Review of a nanobody design against a CBS domain-containing protein

The starting design is a 124-residue nanobody (VHH) that sits with all three CDR loops against its target, a CBS domain-containing protein from the Terrabacteria group. All structures and outcomes here are computed rather than measured, and real binding may differ.

Target sequence: MAARRAGGPNRRGDGTGRDGRNRPACRFPKSAGGCIVGVMATVGEVMSTSLHYVNPTTTVGEAVALMAQHRIGSTLVMEGTRLAGIFTERDTVRALSNSHDAPAHEVSSWMTPDPMTVSPEDSVDSALKTMLDHNFRHLPVMQGGEVVGIVSIRDLARA

Starting design: DVQLVESGGGLVQPGGSLRLSCAYSGSIDDIIDVDWYRQAPGKERELVAGINAESTSPADSTNYADSVKGRFTISRDSAKNTVYLQMNSLKPEDTAVYYCNALAIESKEVYDYWGQGTQVTVSS

Folding the sequences together gives this model.
Amino acid sequence: MAARRAGGPNRRGDGTGRDGRNRPACRFPKSAGGCIVGVMATVGEVMSTSLHYVNPTTTVGEAVALMAQHRIGSTLVMEGTRLAGIFTERDTVRALSNSHDAPAHEVSSWMTPDPMTVSPEDSVDSALKTMLDHNFRHLPVMQGGEVVGIVSIRDLARA
Amino acid sequence: DVQLVESGGGLVQPGGSLRLSCAYSGSIDDIIDVDWYRQAPGKERELVAGINAESTSPADSTNYADSVKGRFTISRDSAKNTVYLQMNSLKPEDTAVYYCNALAIESKEVYDYWGQGTQVTVSS
């Protein structure tokens, strides 16, 4: 717990919640130490729509080059229009730790297949909880069976 | 608990330079990012610069407010758990209290942490 005055929803005189110095992230702080009730951000409002794709046979080396070029931490793995997986920097580290030849391997061997997804209408808080519960740092955003975005833990935490 | 200690503020002439430091310490599972904000008297707190502070990220990601681009540089030293804001070519308009803010994961929750602020005054 916590990076500011004592917690929990606001106790009079010192802030909100049980641990007044530190609290779960609050995107709408107010002068009385509580969160402003009002604007609830959605995944759609904070997601990136600048998507970068590879296919399952793309090599780990090629995928890493794409991520480095665009300064992104993950890429989507698509089979036609189907989301086959997500390949991340953490997958790269895991692959290299297992094989010196990992850059020549296909991303399908190291990606997260059939990943958990969220929708643009989901709240930032629910998506963040999903990431924290499953130790994910990125989630694809789906609408109507199509990928419409990608959201990072930083996007959600800073929303 | 995470603690943030800001330092490096002071009085400086226009055109001068200052380097702010934000040292973070305590029990942390992972740092997501560190931002610098500032607040001038009678104005709202505004983002100045931010940096991805994740220890496993292969590339730092930085962003800057338009008003400071080219003059301010944010950087980090992960070994010292410290983020720096190098402020060059300072203007009277940069006079403000500067705050460090960190987002961190602790026990599967995200917390934001604020320092106490450090005063920067740019004046003849």

Residues are numbered sequentially along each chain, not by an antibody scheme. In CDR1, binder D30 forms a salt bridge with target R137, binder D33 and D35 pair with target R158, and binder I32 lies against target I153 and R154. In CDR2, binder E54 also pairs with target R137, and binder P58 rests on target E89. In CDR3, binder L103 covers target A157 and R158, while binder I105 and V110 meet target L132.

Every substitution is in the binder, and each round is made from and compared with the parent sequence, the best design so far.

1. L103H makes predicted binding stronger. The CDR3 leucine only rests against target A157 and R158, whereas histidine keeps that packing and adds a hydrogen bond to the backbone of A157. A ring that can both pack and satisfy a backbone polar group plausibly suits this spot, although the pose also shifts: binder D60 and S61 gain hydrogen bonds and binder N101 loses its bond to target R158. L103H is carried forward.

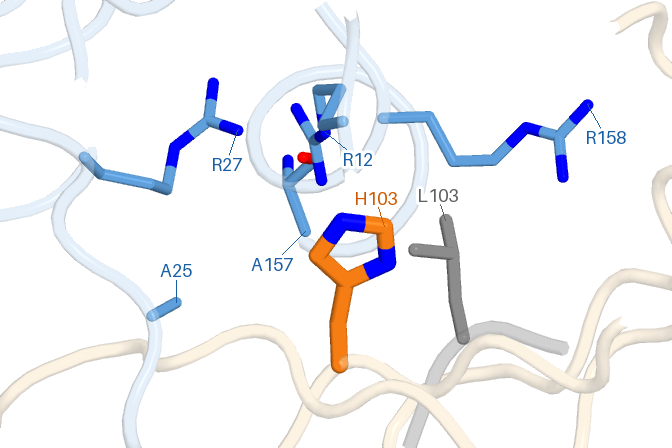
L103H, with the old side chain in gray, the new one in orange and target residues, including A157 and R158, in blue. Throughout, dashed lines are the polar contacts of just the one model drawn; the text counts only contacts that most of the models share.

2. With I105E, computed binding goes down. The CDR3 isoleucine lies against target L132 and I153. Glutamate still reaches L132 and forms a salt bridge with target R137, but loses I153, and binder D60 loses its hydrogen bond to target R71. The new charge pair apparently does not repay the loss of hydrophobic packing.

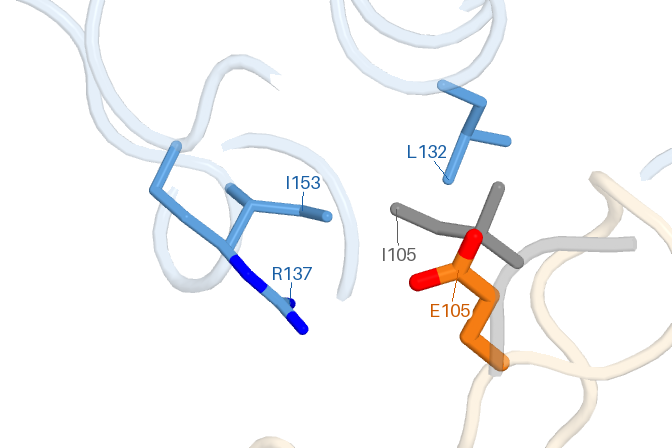
I105E with target L132, R137 and I153.

3. S57L comes out ahead in the prediction. The CDR2 serine hydrogen-bonds to target E89, and leucine packs against that residue instead. As the pose adjusts, binder T56 picks up a hydrogen bond to E89 and binder D35 gains a salt bridge with target R154, while binder P58, D60 and S61 lose contacts. The benefit may come as much from this rearrangement as from the leucine itself. S57L joins the parent sequence.

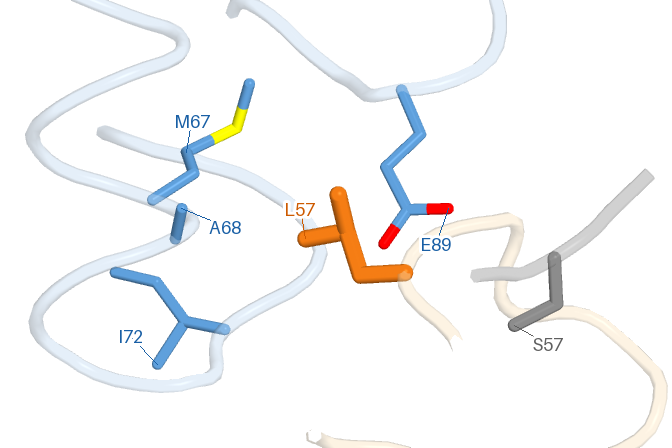
S57L with target M67, A68, I72 and E89, the old binder laid onto the new pose.

4. Predicted binding is far weaker with D33N. The CDR1 aspartate forms salt bridges with target R154 and R158. Asparagine, nearly the same shape but neutral, stays against R154 without those bridges, and binder D35 also loses its bridge to R154. Such a large effect from so small a change suggests that the negative charge is what matters.

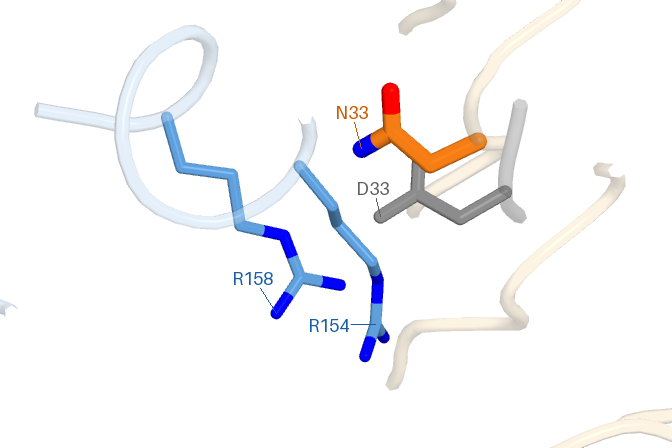
D33N with target R154 and R158.

5. S55K+E109Y comes out behind in the prediction. In CDR2, serine 55 hydrogen-bonds to target E89, but lysine finds no lasting partner, and binder T56 loses a hydrogen bond to E89 too. In CDR3, position 109 only grazes target L132 as either residue. The disturbance around E89 is the more visible explanation, but neither substitution is tested alone.

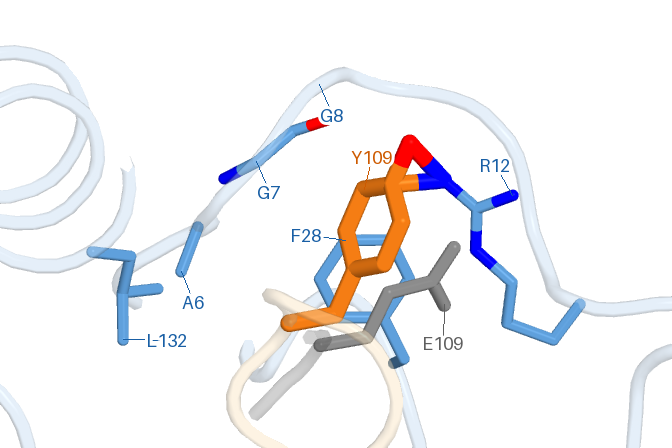
E109Y with target residues including R12, F28 and L132, the old binder laid onto the new pose.

6. L57F leaves computed binding about the same. Phenylalanine keeps the leucine's contact with target E89 and extends to target V64 and M67. There seems to be room for a larger nonpolar group, but the added contact brings no clear benefit, so the parent sequence keeps leucine.

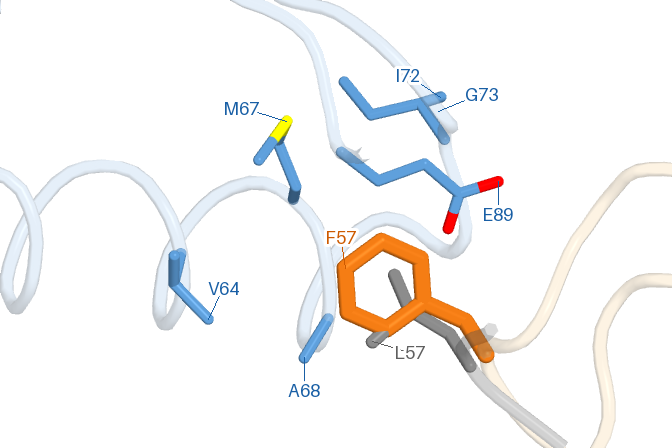
L57F with target residues including V64, M67 and E89.

7. D35R sends computed binding sharply down. The CDR1 aspartate pairs with target R154 and R158, whereas arginine brings a positive charge up against R158. Binder D33 and N63 also lose their hold on target R154. Repulsion in place of attraction probably unsettles this whole network, in keeping with round 4.

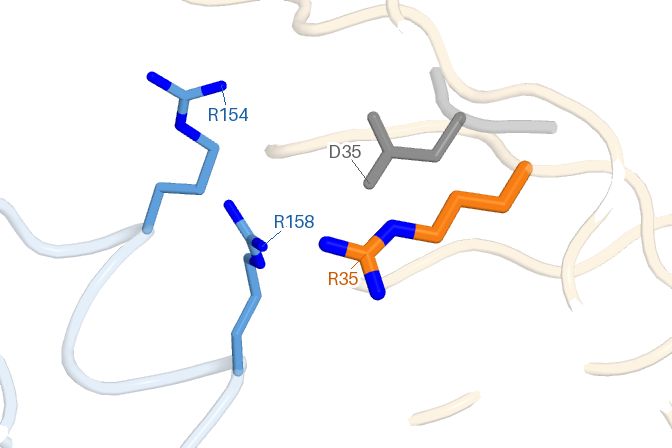
D35R with target R154 and R158.

8. L57P+Y113W gives weaker predicted binding. Proline 57 retains little of the leucine's contact with target E89, and binder D35 loses its salt bridge with target R154. In CDR3, tryptophan 113 reaches target R5 and R27, where tyrosine has no consistent contact. Proline's compact ring and restricted backbone may suit CDR2 poorly, though the effects of the pair cannot be separated.

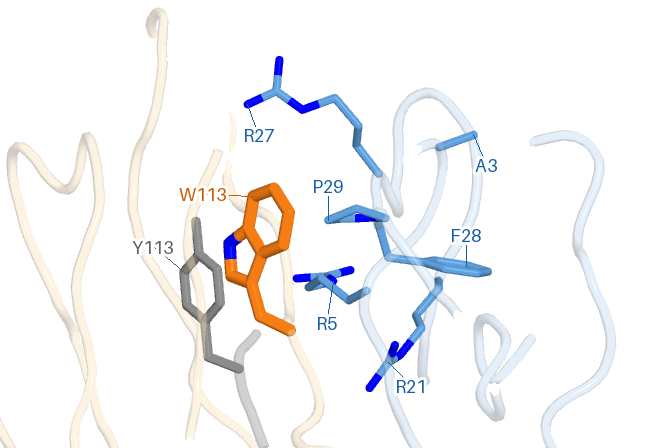
Y113W with target residues including R5, R27 and F28.

9. I32L+H103Y falls behind in the prediction. In CDR1, leucine 32 keeps the isoleucine's contact with target I153 but not with target R154. Tyrosine 103 still lies on target A157, but lacks the histidine's backbone hydrogen bond and its contact with target R158. The nanobody adopts a different pose, and either substitution, or both, could be responsible.

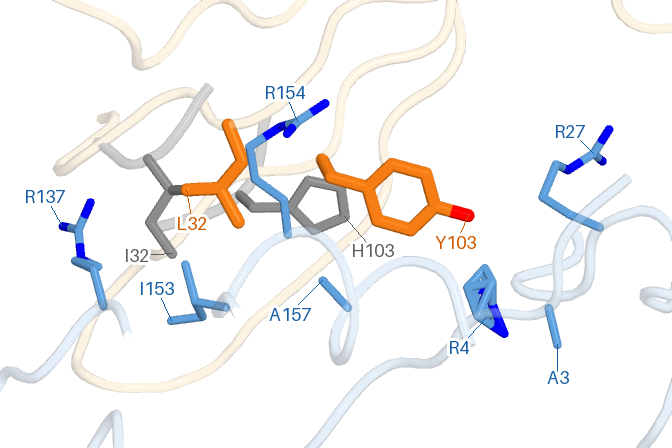
I32L+H103Y with target residues including I153, R154 and A157.

10. Computed binding goes down with Y111I+D112Y. These CDR3 residues originally just brush target R4 and F28, respectively. Isoleucine 111 now meets target R12, and tyrosine 112 has no stable partner. The cost may be indirect, since binder I32 and D35 lose interactions with target R154 and binder H103 loses its hydrogen bond to target A157.

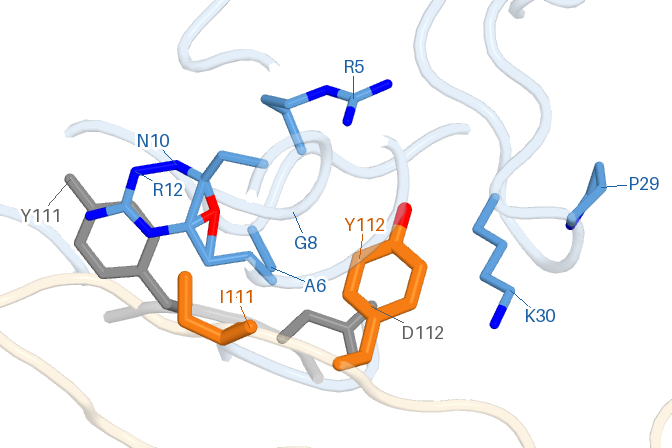
Y111I+D112Y with target residues including R5, N10, R12 and P29.

11. K108I weakens predicted binding. The CDR3 lysine makes only glancing contact with target L132 and D133, and isoleucine is similarly marginal at L132. Binder L57 even gains a backbone hydrogen bond to target E89. The contacts do not explain this result.

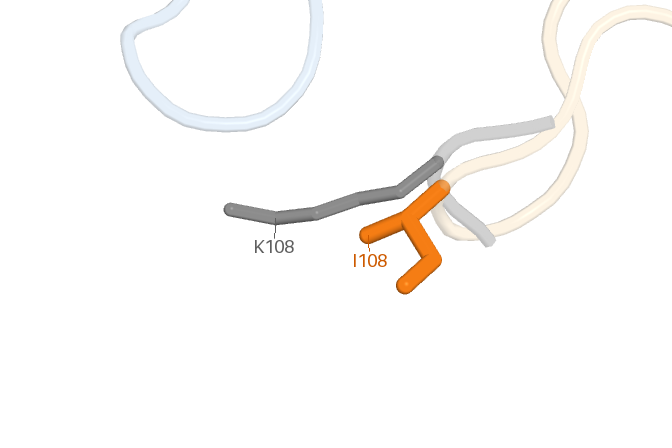
K108I, the old binder laid onto the new pose, with no target residue close enough to be drawn.

12. Y113F comes out roughly level in the prediction. Neither ring holds a steady contact with the target, so the hydroxyl appears to matter little. Binder D30 gains a salt bridge with target R90 as the pose shifts, without a clear advantage, and the parent sequence keeps tyrosine.

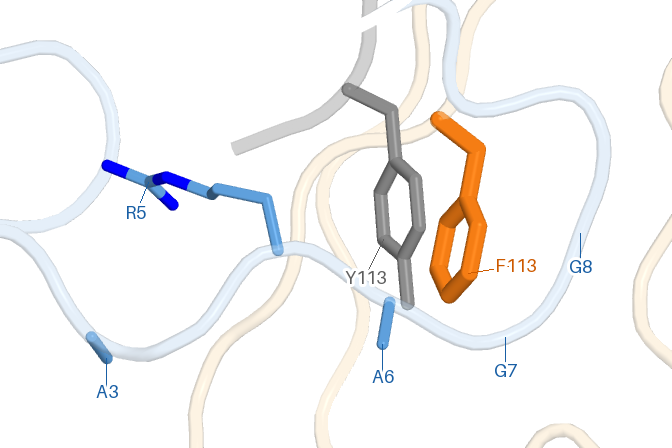
Y113F with target A3, R5, A6, G7 and G8.

13. With I105D, predicted binding is weaker. Aspartate pairs with target R137 but gives up the isoleucine's packing against target L132 and I153. New contacts from binder D60 to target R71 and from binder W114 to target F28 do not make up the difference. As in round 2, a salt bridge seems a poor exchange for hydrophobic contact here.

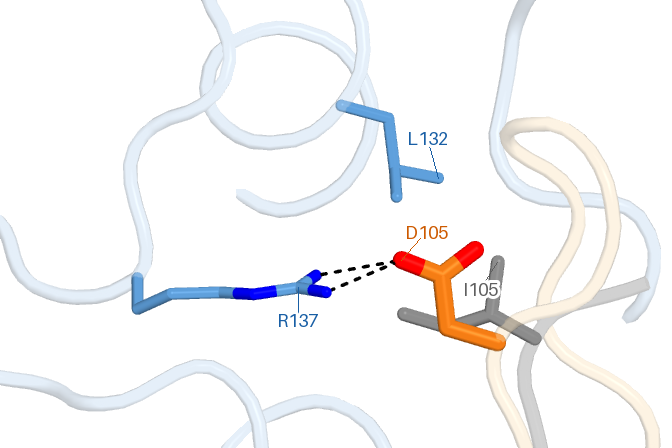
I105D with target L132 and R137, the old binder laid onto the new pose.

14. I105T comes out behind in the prediction. Threonine is branched like isoleucine but smaller and polar, and it only skims target L132, R137 and I153. Binder T56 also trades a hydrogen bond to target E89 for contact with target V93. Since a neutral replacement loses too, reduced nonpolar packing is the likeliest common cause at position 105.

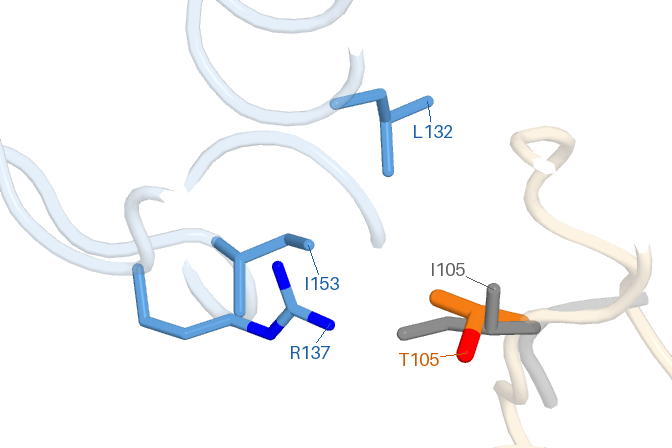
I105T with target L132, R137 and I153.

15. Computed binding goes up with T56I+E106R. In CDR2, isoleucine 56 keeps the threonine's backbone hydrogen bond to target E89 and replaces its side-chain hydrogen bond with packing. Position 106 in CDR3 has no persistent target contact before or after, and binder D30 gains a salt bridge with target R90. That bridge also appears in round 12 without a gain, so it is unlikely to be the whole explanation. Neither substitution can be credited alone, and both are carried forward.

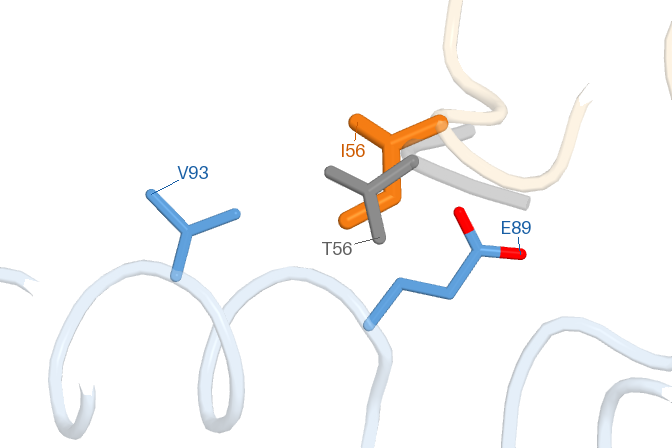
T56I with target E89 and V93.

The best design overall is T56I+S57L+L103H+E106R. Its predicted binding is far stronger than that of the starting design, and its interface is modelled with moderate confidence.

Final design: DVQLVESGGGLVQPGGSLRLSCAYSGSIDDIIDVDWYRQAPGKERELVAGINAESILPADSTNYADSVKGRFTISRDSAKNTVYLQMNSLKPEDTAVYYCNAHAIRSKEVYDYWGQGTQVTVSS

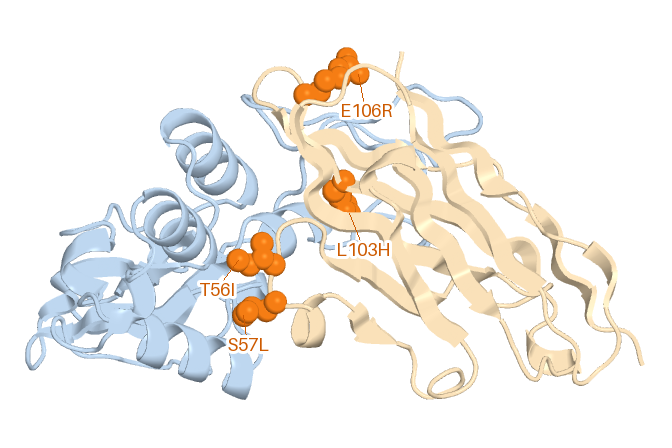
The final complex, with the target in pale blue, the binder in pale orange and the side chains that differ from the start as orange spheres.

Above all, the predictions favor acidic side chains at binder positions 33 and 35, facing target R154 and R158 on a helix. Neutralizing the first or reversing the charge of the second gives the largest predicted losses. Binder D30 and E54 pair similarly with target R90 and R137, though neither is varied.

Beside these charges, the predictions favor hydrophobic isoleucine at binder position 105, against target L132 and I153, and histidine at binder position 103, where it can hydrogen-bond to the backbone of target A157. Near target M67 and E89, leucine and phenylalanine serve about equally at binder position 57, while binder I56 is supported only together with R106. In the final model, binder residues 109 to 113 run along the target loop from G33 to V37, but their partners vary between models, making them a less certain foundation.

The changes to avoid are loss of negative charge at binder position 33 or 35, an acidic or small polar residue at 105 and, for unclear reasons, K108I. The binder substitutions S55K, L57P, I32L and H103Y also merit caution, although each loses contacts only in a round where it is paired with another change.